# Side-chain replacements in a minibinder against a fungal ferroxidase

A β-sheet face offers a binder no deep pocket to fill. The site on this ferroxidase from Leotiomyceta consists of strands and adjoining loops, where nonpolar side chains lie among charged and polar ones. A helical partner has to cover the former without stranding the latter away from water. Every statement about binding here comes from computed structures and outcomes, not from experiment.

Target sequence, possibly one domain of the protein: MPSPLAGAKPVDLTQAQYHDLADEFLDLVLAKFEEKQDEQGEIDVEYSSGVMTVKIPNLGVYIINKQPPNRQIWLSSPVSGPRRFDYVIVSDGQDEKQDSGMGDWICIRDGQKLTDILRKETGAVLDDPSSVRN

Starting binder sequence: HLTPEEKREEIRQLAEDSYERITAVKKQLKAAIEKAGYEPGSPEHKRALRFLRRVLGIMIQNLLRVLPAAMQ

Computed backbone of the complex, before any changes:
Amino acid sequence: MPSPLAGAKPVDLTQAQYHDLADEFLDLVLAKFEEKQDEQGEIDVEYSSGVMTVKIPNLGVYIINKQPPNRQIWLSSPVSGPRRFDYVIVSDGQDEKQDSGMGDWICIRDGQKLTDILRKETGAVLDDPSSVRN
Amino acid sequence: HLTPEEKREEIRQLAEDSYERITAVKKQLKAAIEKAGYEPGSPEHKRALRFLRRVLGIMIQNLLRVLPAAMQ
């Protein structure tokens, strides 16, 4: 189901800004799946050259990759299929996010957040990058 | 041309094939490095690990070349 974020306007990112934001996000995702790999040895994560593969038993293989020409992150989910995410600064509930450039990776077609999809399908809960993963 | 279900299956198969190939090569190279018996931290061991990372990076880049077509 589309959320209120469907059709939201992506931030106009420079190439450098895109890489900074995408790398920061994917580093958090990698750290979370490495944690899960340590806890459950059957999960297998690999990240190289802007592409992450995560094998999760009984679900299949996730691919999460940078797509610099579009300033996007792409997801291939064995559960929900392919989605493309743009970086969006969300005003709804945003009082908790100060003017520090914080936003979310959003699928514009349906308003889904990449963090929400990963949480719902895989159980990976990503923390605020400013609070823990420094 | 492809229905959403067909596209999802194509991407799923691409992901599985890529994972299997990457994992097989990673295992083979790690086993070869272990069999060579290089001292951990030695120049030889470091070179071997850099070679492993380079090979995996090339395989990942090849996946990036085919993935956009499947995502269309």

The 72-residue starting binder had no reliably predicted position on the target. It served as the first working design, meaning the best so far, from which each variant was made and against which it was judged.

## 1. E16D

This replacement shortened an acidic side chain in binder helix 1, where E16 had no assignable contacts. Predicted affinity fell, and E16 stayed. The variant also lacked a dependable pose, leaving the loss unexplained.

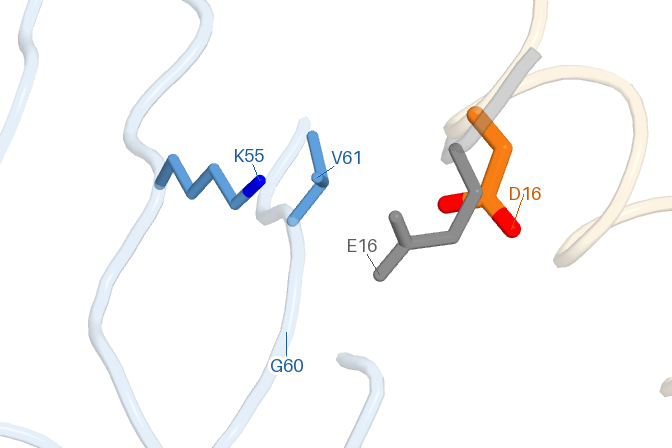
E16D near target K55, G60 and V61, with the old side chain gray, the new one orange and target residues blue. In every panel, a dashed line is a polar contact in that particular model; a bond that most other predictions lack is treated as absent in the text.

## 2. Y19D

Binder Y19, in helix 1 and without a defined partner, was changed to aspartate. Computed binding went down, so the tyrosine was retained. Placement remained uncertain, although trading a broad ring for a small charged group may have removed useful packing surface.

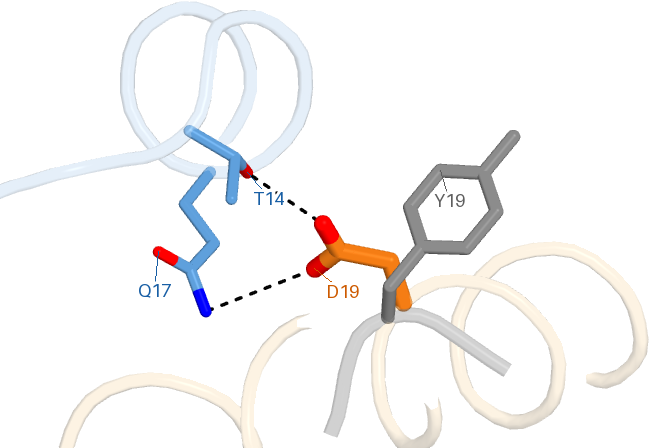
Y19D near target T14 and Q17, with the old binder laid onto the new pose.

## 3. L64F

In binder helix 2, L64 had no established contacts and was enlarged to phenylalanine. The predicted effect was negative, and the variant was dropped. No trustworthy pose emerged to show whether the ring fitted poorly.

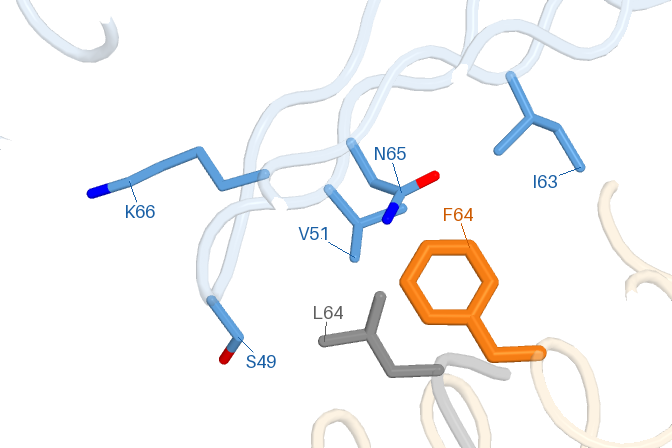
L64F beside target S49, V51, I63, N65 and K66.

## 4. A24G + A70L

Two binder alanines with no known partners were replaced, A24 in helix 1 and A70 in helix 2. Predicted affinity was essentially unchanged, and the working design stood. Neither new residue touched the target consistently, which fitted the neutral outcome.

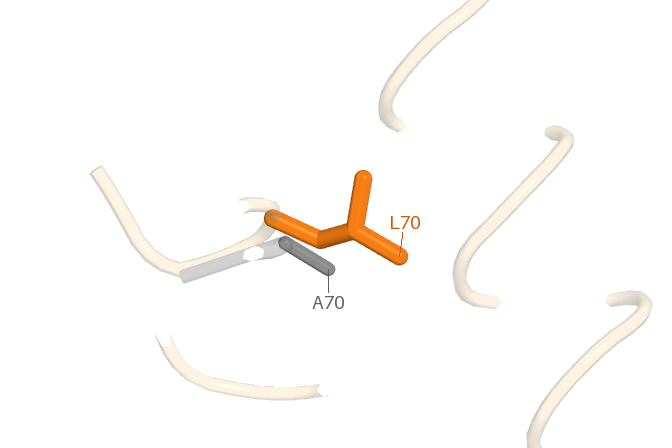
A70L, with no target residue close enough to be drawn.

## 5. M71Y

Near the end of binder helix 2, the flexible M71, whose contacts were undetermined, became tyrosine. This was expected to hurt binding and was not adopted. A rigid ring adapts to a surface less readily than methionine, but the unresolved pose left that explanation speculative.

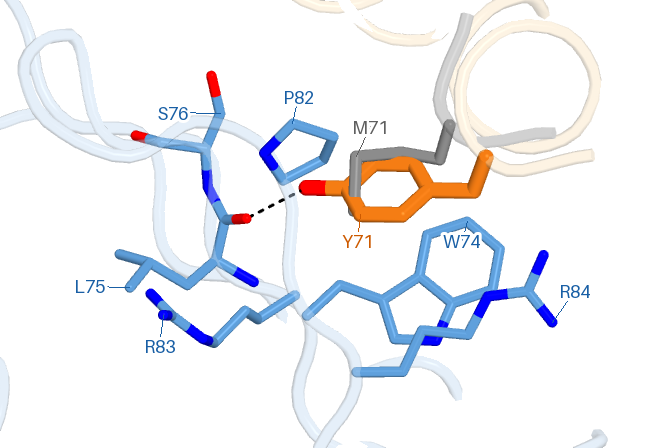
M71Y beside target W74, L75, S76, P82, R83 and R84.

## 6. R8I + A15E + E16L

Three replacements redistributed charge along binder helix 1, at positions that had no assigned partners. Computed binding declined, and all three were discarded. The binder still could not be placed reliably, and no single replacement could be blamed.

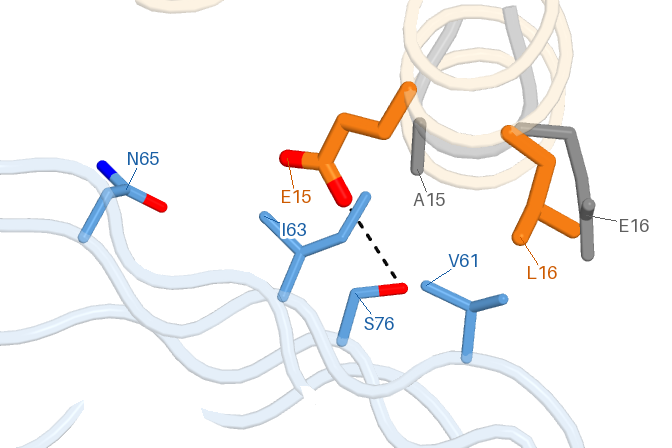
A15E and E16L near target V61, I63, N65 and S76, with the old binder laid onto the new pose.

## 7. Y19L

Binder Y19, still without defined contacts, was this time replaced by leucine. Predicted affinity fell, and Y19 remained. The pose was again unsettled. Since both a charged and an aliphatic substitute fared worse, the ring or its hydroxyl probably offered something beyond hydrophobicity.

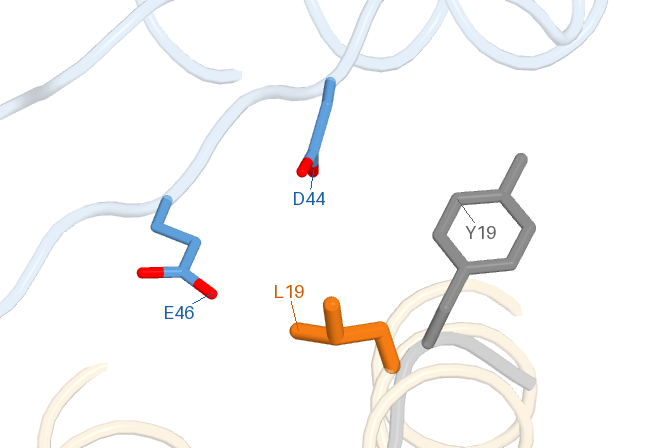
Y19L near target D44 and E46, with the old binder laid onto the new pose.

## 8. T23S + A24G + I60K

Binder T23 and A24 in helix 1 were trimmed, and I60 in helix 2 became lysine. None had established contacts. Predicted affinity rose, and this variant became the working design.

The binder now had a defined pose. Its K60 formed a salt bridge with target E46, hydrogen-bonded to the S48 side chain and the backbone of S48 and V51, and lay against V51. Lysine suits such a spot because its hydrocarbon stem can cover a valine while its charged tip reaches several oxygen atoms. Binder S23 and G24 had no persistent contacts, making K60 the likeliest contributor, although it was not tested alone.

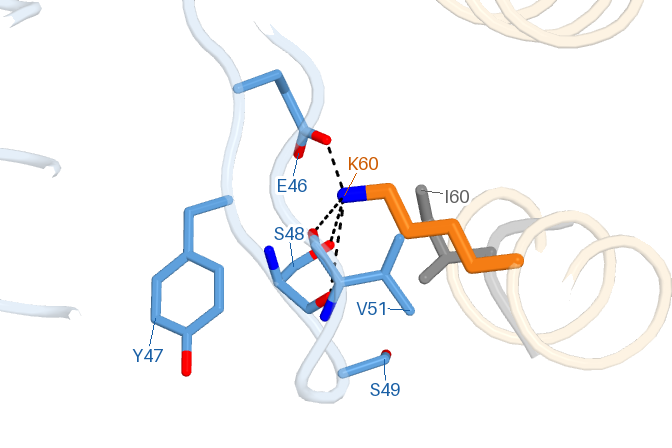
I60K beside target E46, Y47, S48, S49 and V51.

## 9. E16R + L56Y + Q61E

Binder E16 in helix 1 rested on target V61, while L56 and Q61 in helix 2 only grazed target E46 and S49, respectively. With all three replaced, computed binding went down sharply, and the set was rejected. The defined pose disappeared. Arginine may have been repelled by nearby target K55, or the new ring and acid may have disturbed the surroundings of binder K60.

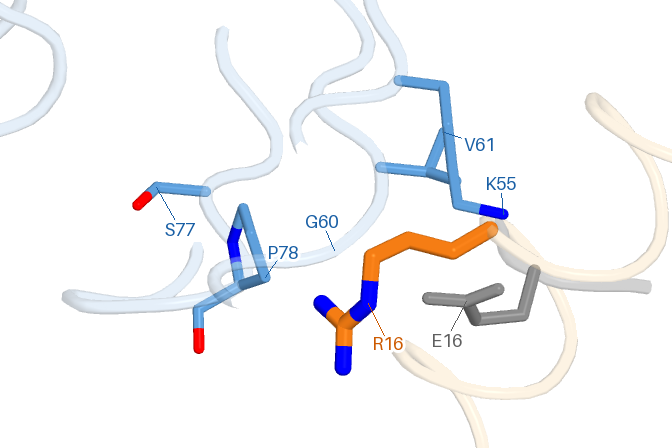
E16R near target K55, G60, V61, S77 and P78, with the variant laid onto the earlier design's pose.

## 10. L63M + A70L

Both replacements lay in binder helix 2, where L63 contacted target I63 and A70 had no regular partner. The predicted effect was positive, and both were carried forward.

Binder M63 kept the contact with I63, L70 brushed target P82, and the unchanged binder L67 gained packing against target W74. The unbranched methionine may have let the helix settle more closely onto the sheet. A70L had appeared in the neutral variant 4, but that different background could not settle its share here.

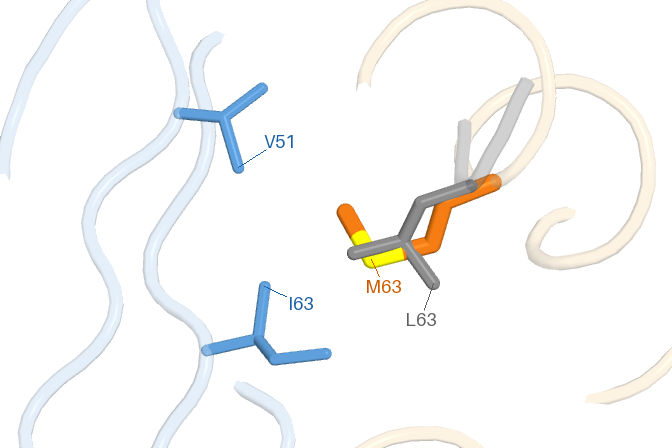
L63M beside target V51 and I63.

## 11. M63G + L64A

Two neighbors in binder helix 2 were cut back: M63, which lay on target I63, and L64, which covered target V51 and N65. Predicted affinity fell steeply, so both original residues stayed. The binder no longer docked convincingly. Removing this much nonpolar surface probably hollowed out the interface, and glycine may also have weakened the helix.

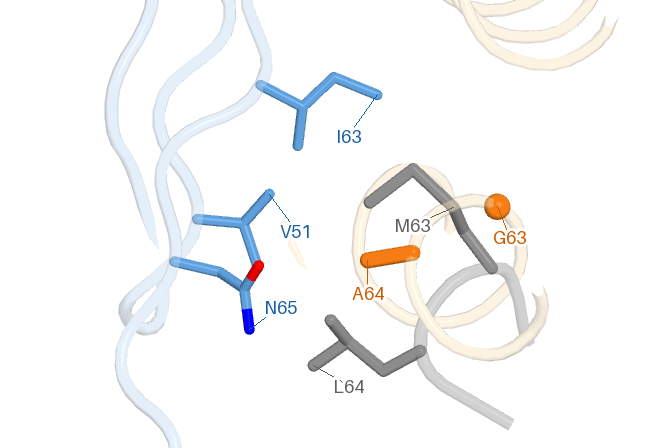
M63G and L64A beside target V51, I63 and N65.

## 12. E16T + L56H + K60Y

In the working design, binder E16 now formed a salt bridge with target K55, L56 skimmed target E46, and K60 held its network with E46, S48 and V51. Replacing all three was expected to hurt binding severely, and the variant was set aside. No reliable pose survived. Two ion pairs had been removed at once, a plausible cause, though their separate costs were unknown.

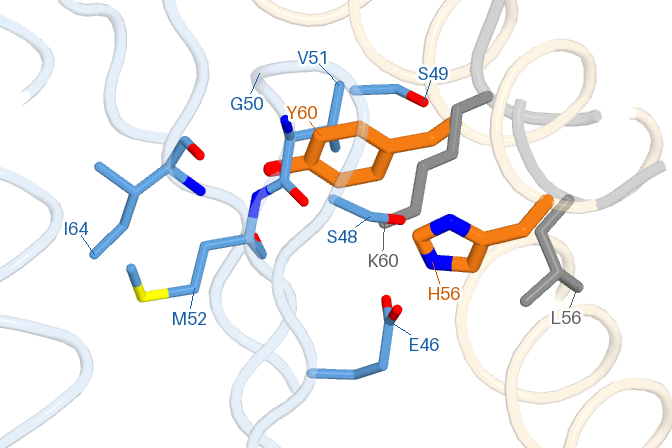
K60Y and L56H near target E46, S48, S49, G50, V51, M52 and I64, with the variant laid onto the earlier design's pose.

## 13. I11W + K60W

Tryptophan replaced binder I11, which contacted target S76 and P82 from helix 1, and binder K60, the partner of target E46, S48 and V51. Computed binding went down, and neither replacement was kept.

W11 touched only P82. W60 lay across target V51 and T53 but made none of lysine's polar bonds. Binder K26 took up a salt bridge with E46, while binder L67 lost target W74. Aromatic bulk and a substitute ion pair apparently did not repay the lost interactions.

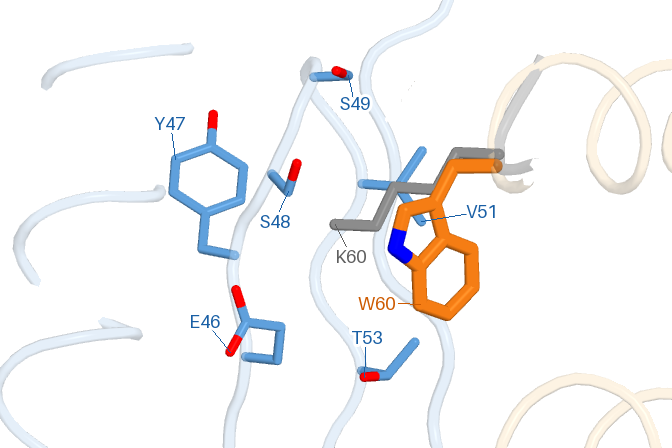
K60W beside target E46, Y47, S48, S49, V51 and T53.

## 14. P68E

Binder P68, late in helix 2, sat against target W74 and was changed to glutamate. Predicted affinity rose markedly, giving a new working design.

E68 preserved the W74 contact and added a hydrogen bond to target Q67, while binder I11 lost contact with target S76. This single replacement accounted for the gain. Glutamate's methylene groups can rest on an indole ring while its carboxylate reaches a polar neighbor. Restoring the backbone NH that proline lacks may also have steadied the helix.

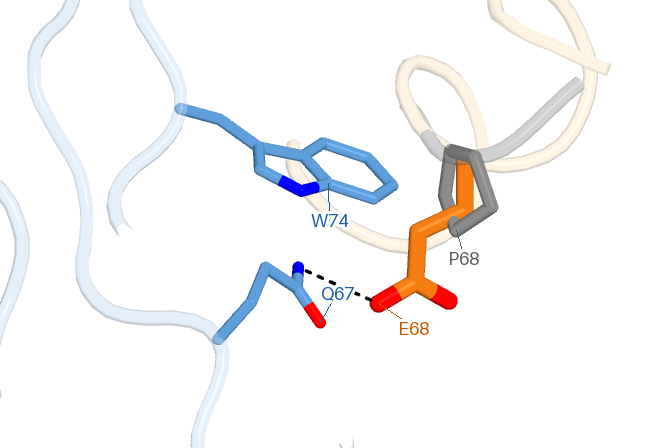
P68E beside target Q67 and W74.

## 15. K26Y + K60I + M71I

Binder K26 in helix 1 leaned on target E46, and K60 maintained its bonds to E46, S48 and V51. Binder M71 contacted target W74 and P82, with a backbone hydrogen bond to R84. The predicted effect of replacing all three was strongly negative, and the working design was unchanged.

The pose became unreliable. Both lysines beside the acidic E46 were gone, and branched isoleucine may have fitted position 71 poorly. Every variant that removed K60 had fared worse, though always with other replacements present.

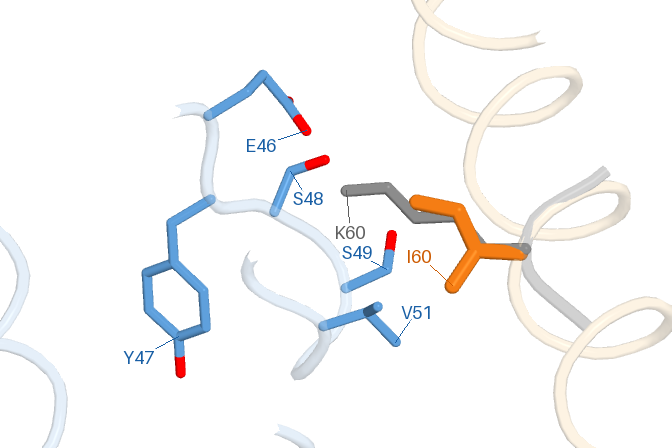
K60I near target E46, Y47, S48, S49 and V51, with the variant laid onto the earlier design's pose.

## 16. P40E + V66E + A69P

Binder P40 lay in the loop between the helices, and V66 and A69 lay in helix 2. None had lasting contact with the target. Computed binding went up, and all three replacements were adopted.

The new residues also stayed clear of the target. Binder R8, however, gained packing on target P78 and V79 and a hydrogen bond to the P78 backbone. Binder E68 lost its bond to target Q67, suggesting that this bond was dispensable. An indirect shift in the binder's seating was plausible, but the contacts did not reveal which replacement mattered.

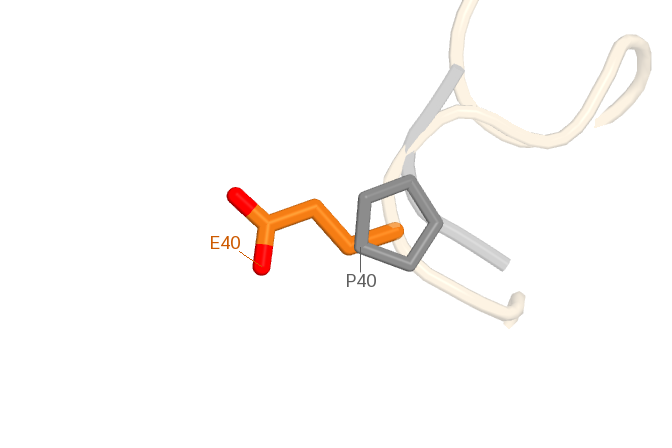
P40E, with no target residue close enough to be drawn.

## The final design and what the target favors

Variant 16 was the best design overall, with a confidently modelled interface and far higher predicted affinity than the start. It carried T23S + A24G + P40E + I60K + L63M + V66E + P68E + A69P + A70L.

Final binder sequence: HLTPEEKREEIRQLAEDSYERISGVKKQLKAAIEKAGYEEGSPEHKRALRFLRRVLGIMKQNMLRELEPLMQ

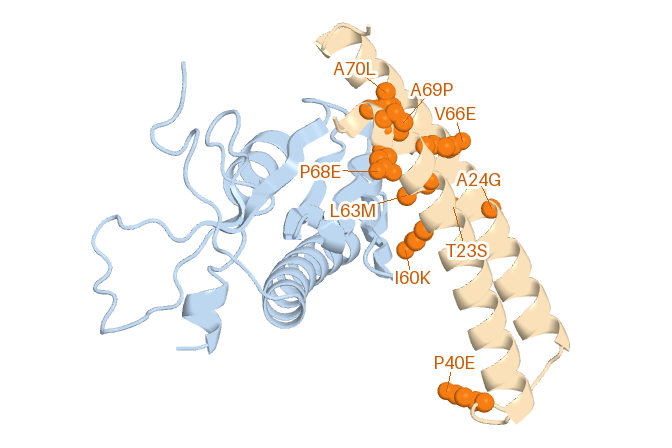
The final complex, with the target pale blue, the binder pale orange and side chains that differ from the start shown as orange spheres.

On binder helix 2, the predictions favored lysine at position 60, pairing with target E46 and bonding to S48 and V51. Next came substantial, nonaromatic hydrophobic side chains: binder M63 and L67 on target I63, and L64 on target V51 and N65. Glutamate was preferred to proline at position 68, against target W74. Flexible binder M71 covered W74 and P82, and it joined binder Q72 in backbone hydrogen bonds to target R84.

On helix 1, binder R8 ran along the target's P78–G81 loop, R12 met P78, and I11 met S76 and P82. The small binder A15 fitted against target V61 and I63. Binder Y19 hydrogen-bonded to target D44 and lay on K55 and V61, a dual role consistent with the poorer results for aspartate and leucine. Glutamate at position 16 outperformed every variant that replaced it, although it was not among the final contacts.

The predictions argued against removing K60, shrinking positions 63 and 64 together, or substituting Y19. Aromatic replacements at 64 and 71 also fared worse, though only in a binder that lacked a settled pose. Overall, the models favored adaptable nonpolar side chains over the sheet, bordered by long polar ones matched to the target's charges and backbone.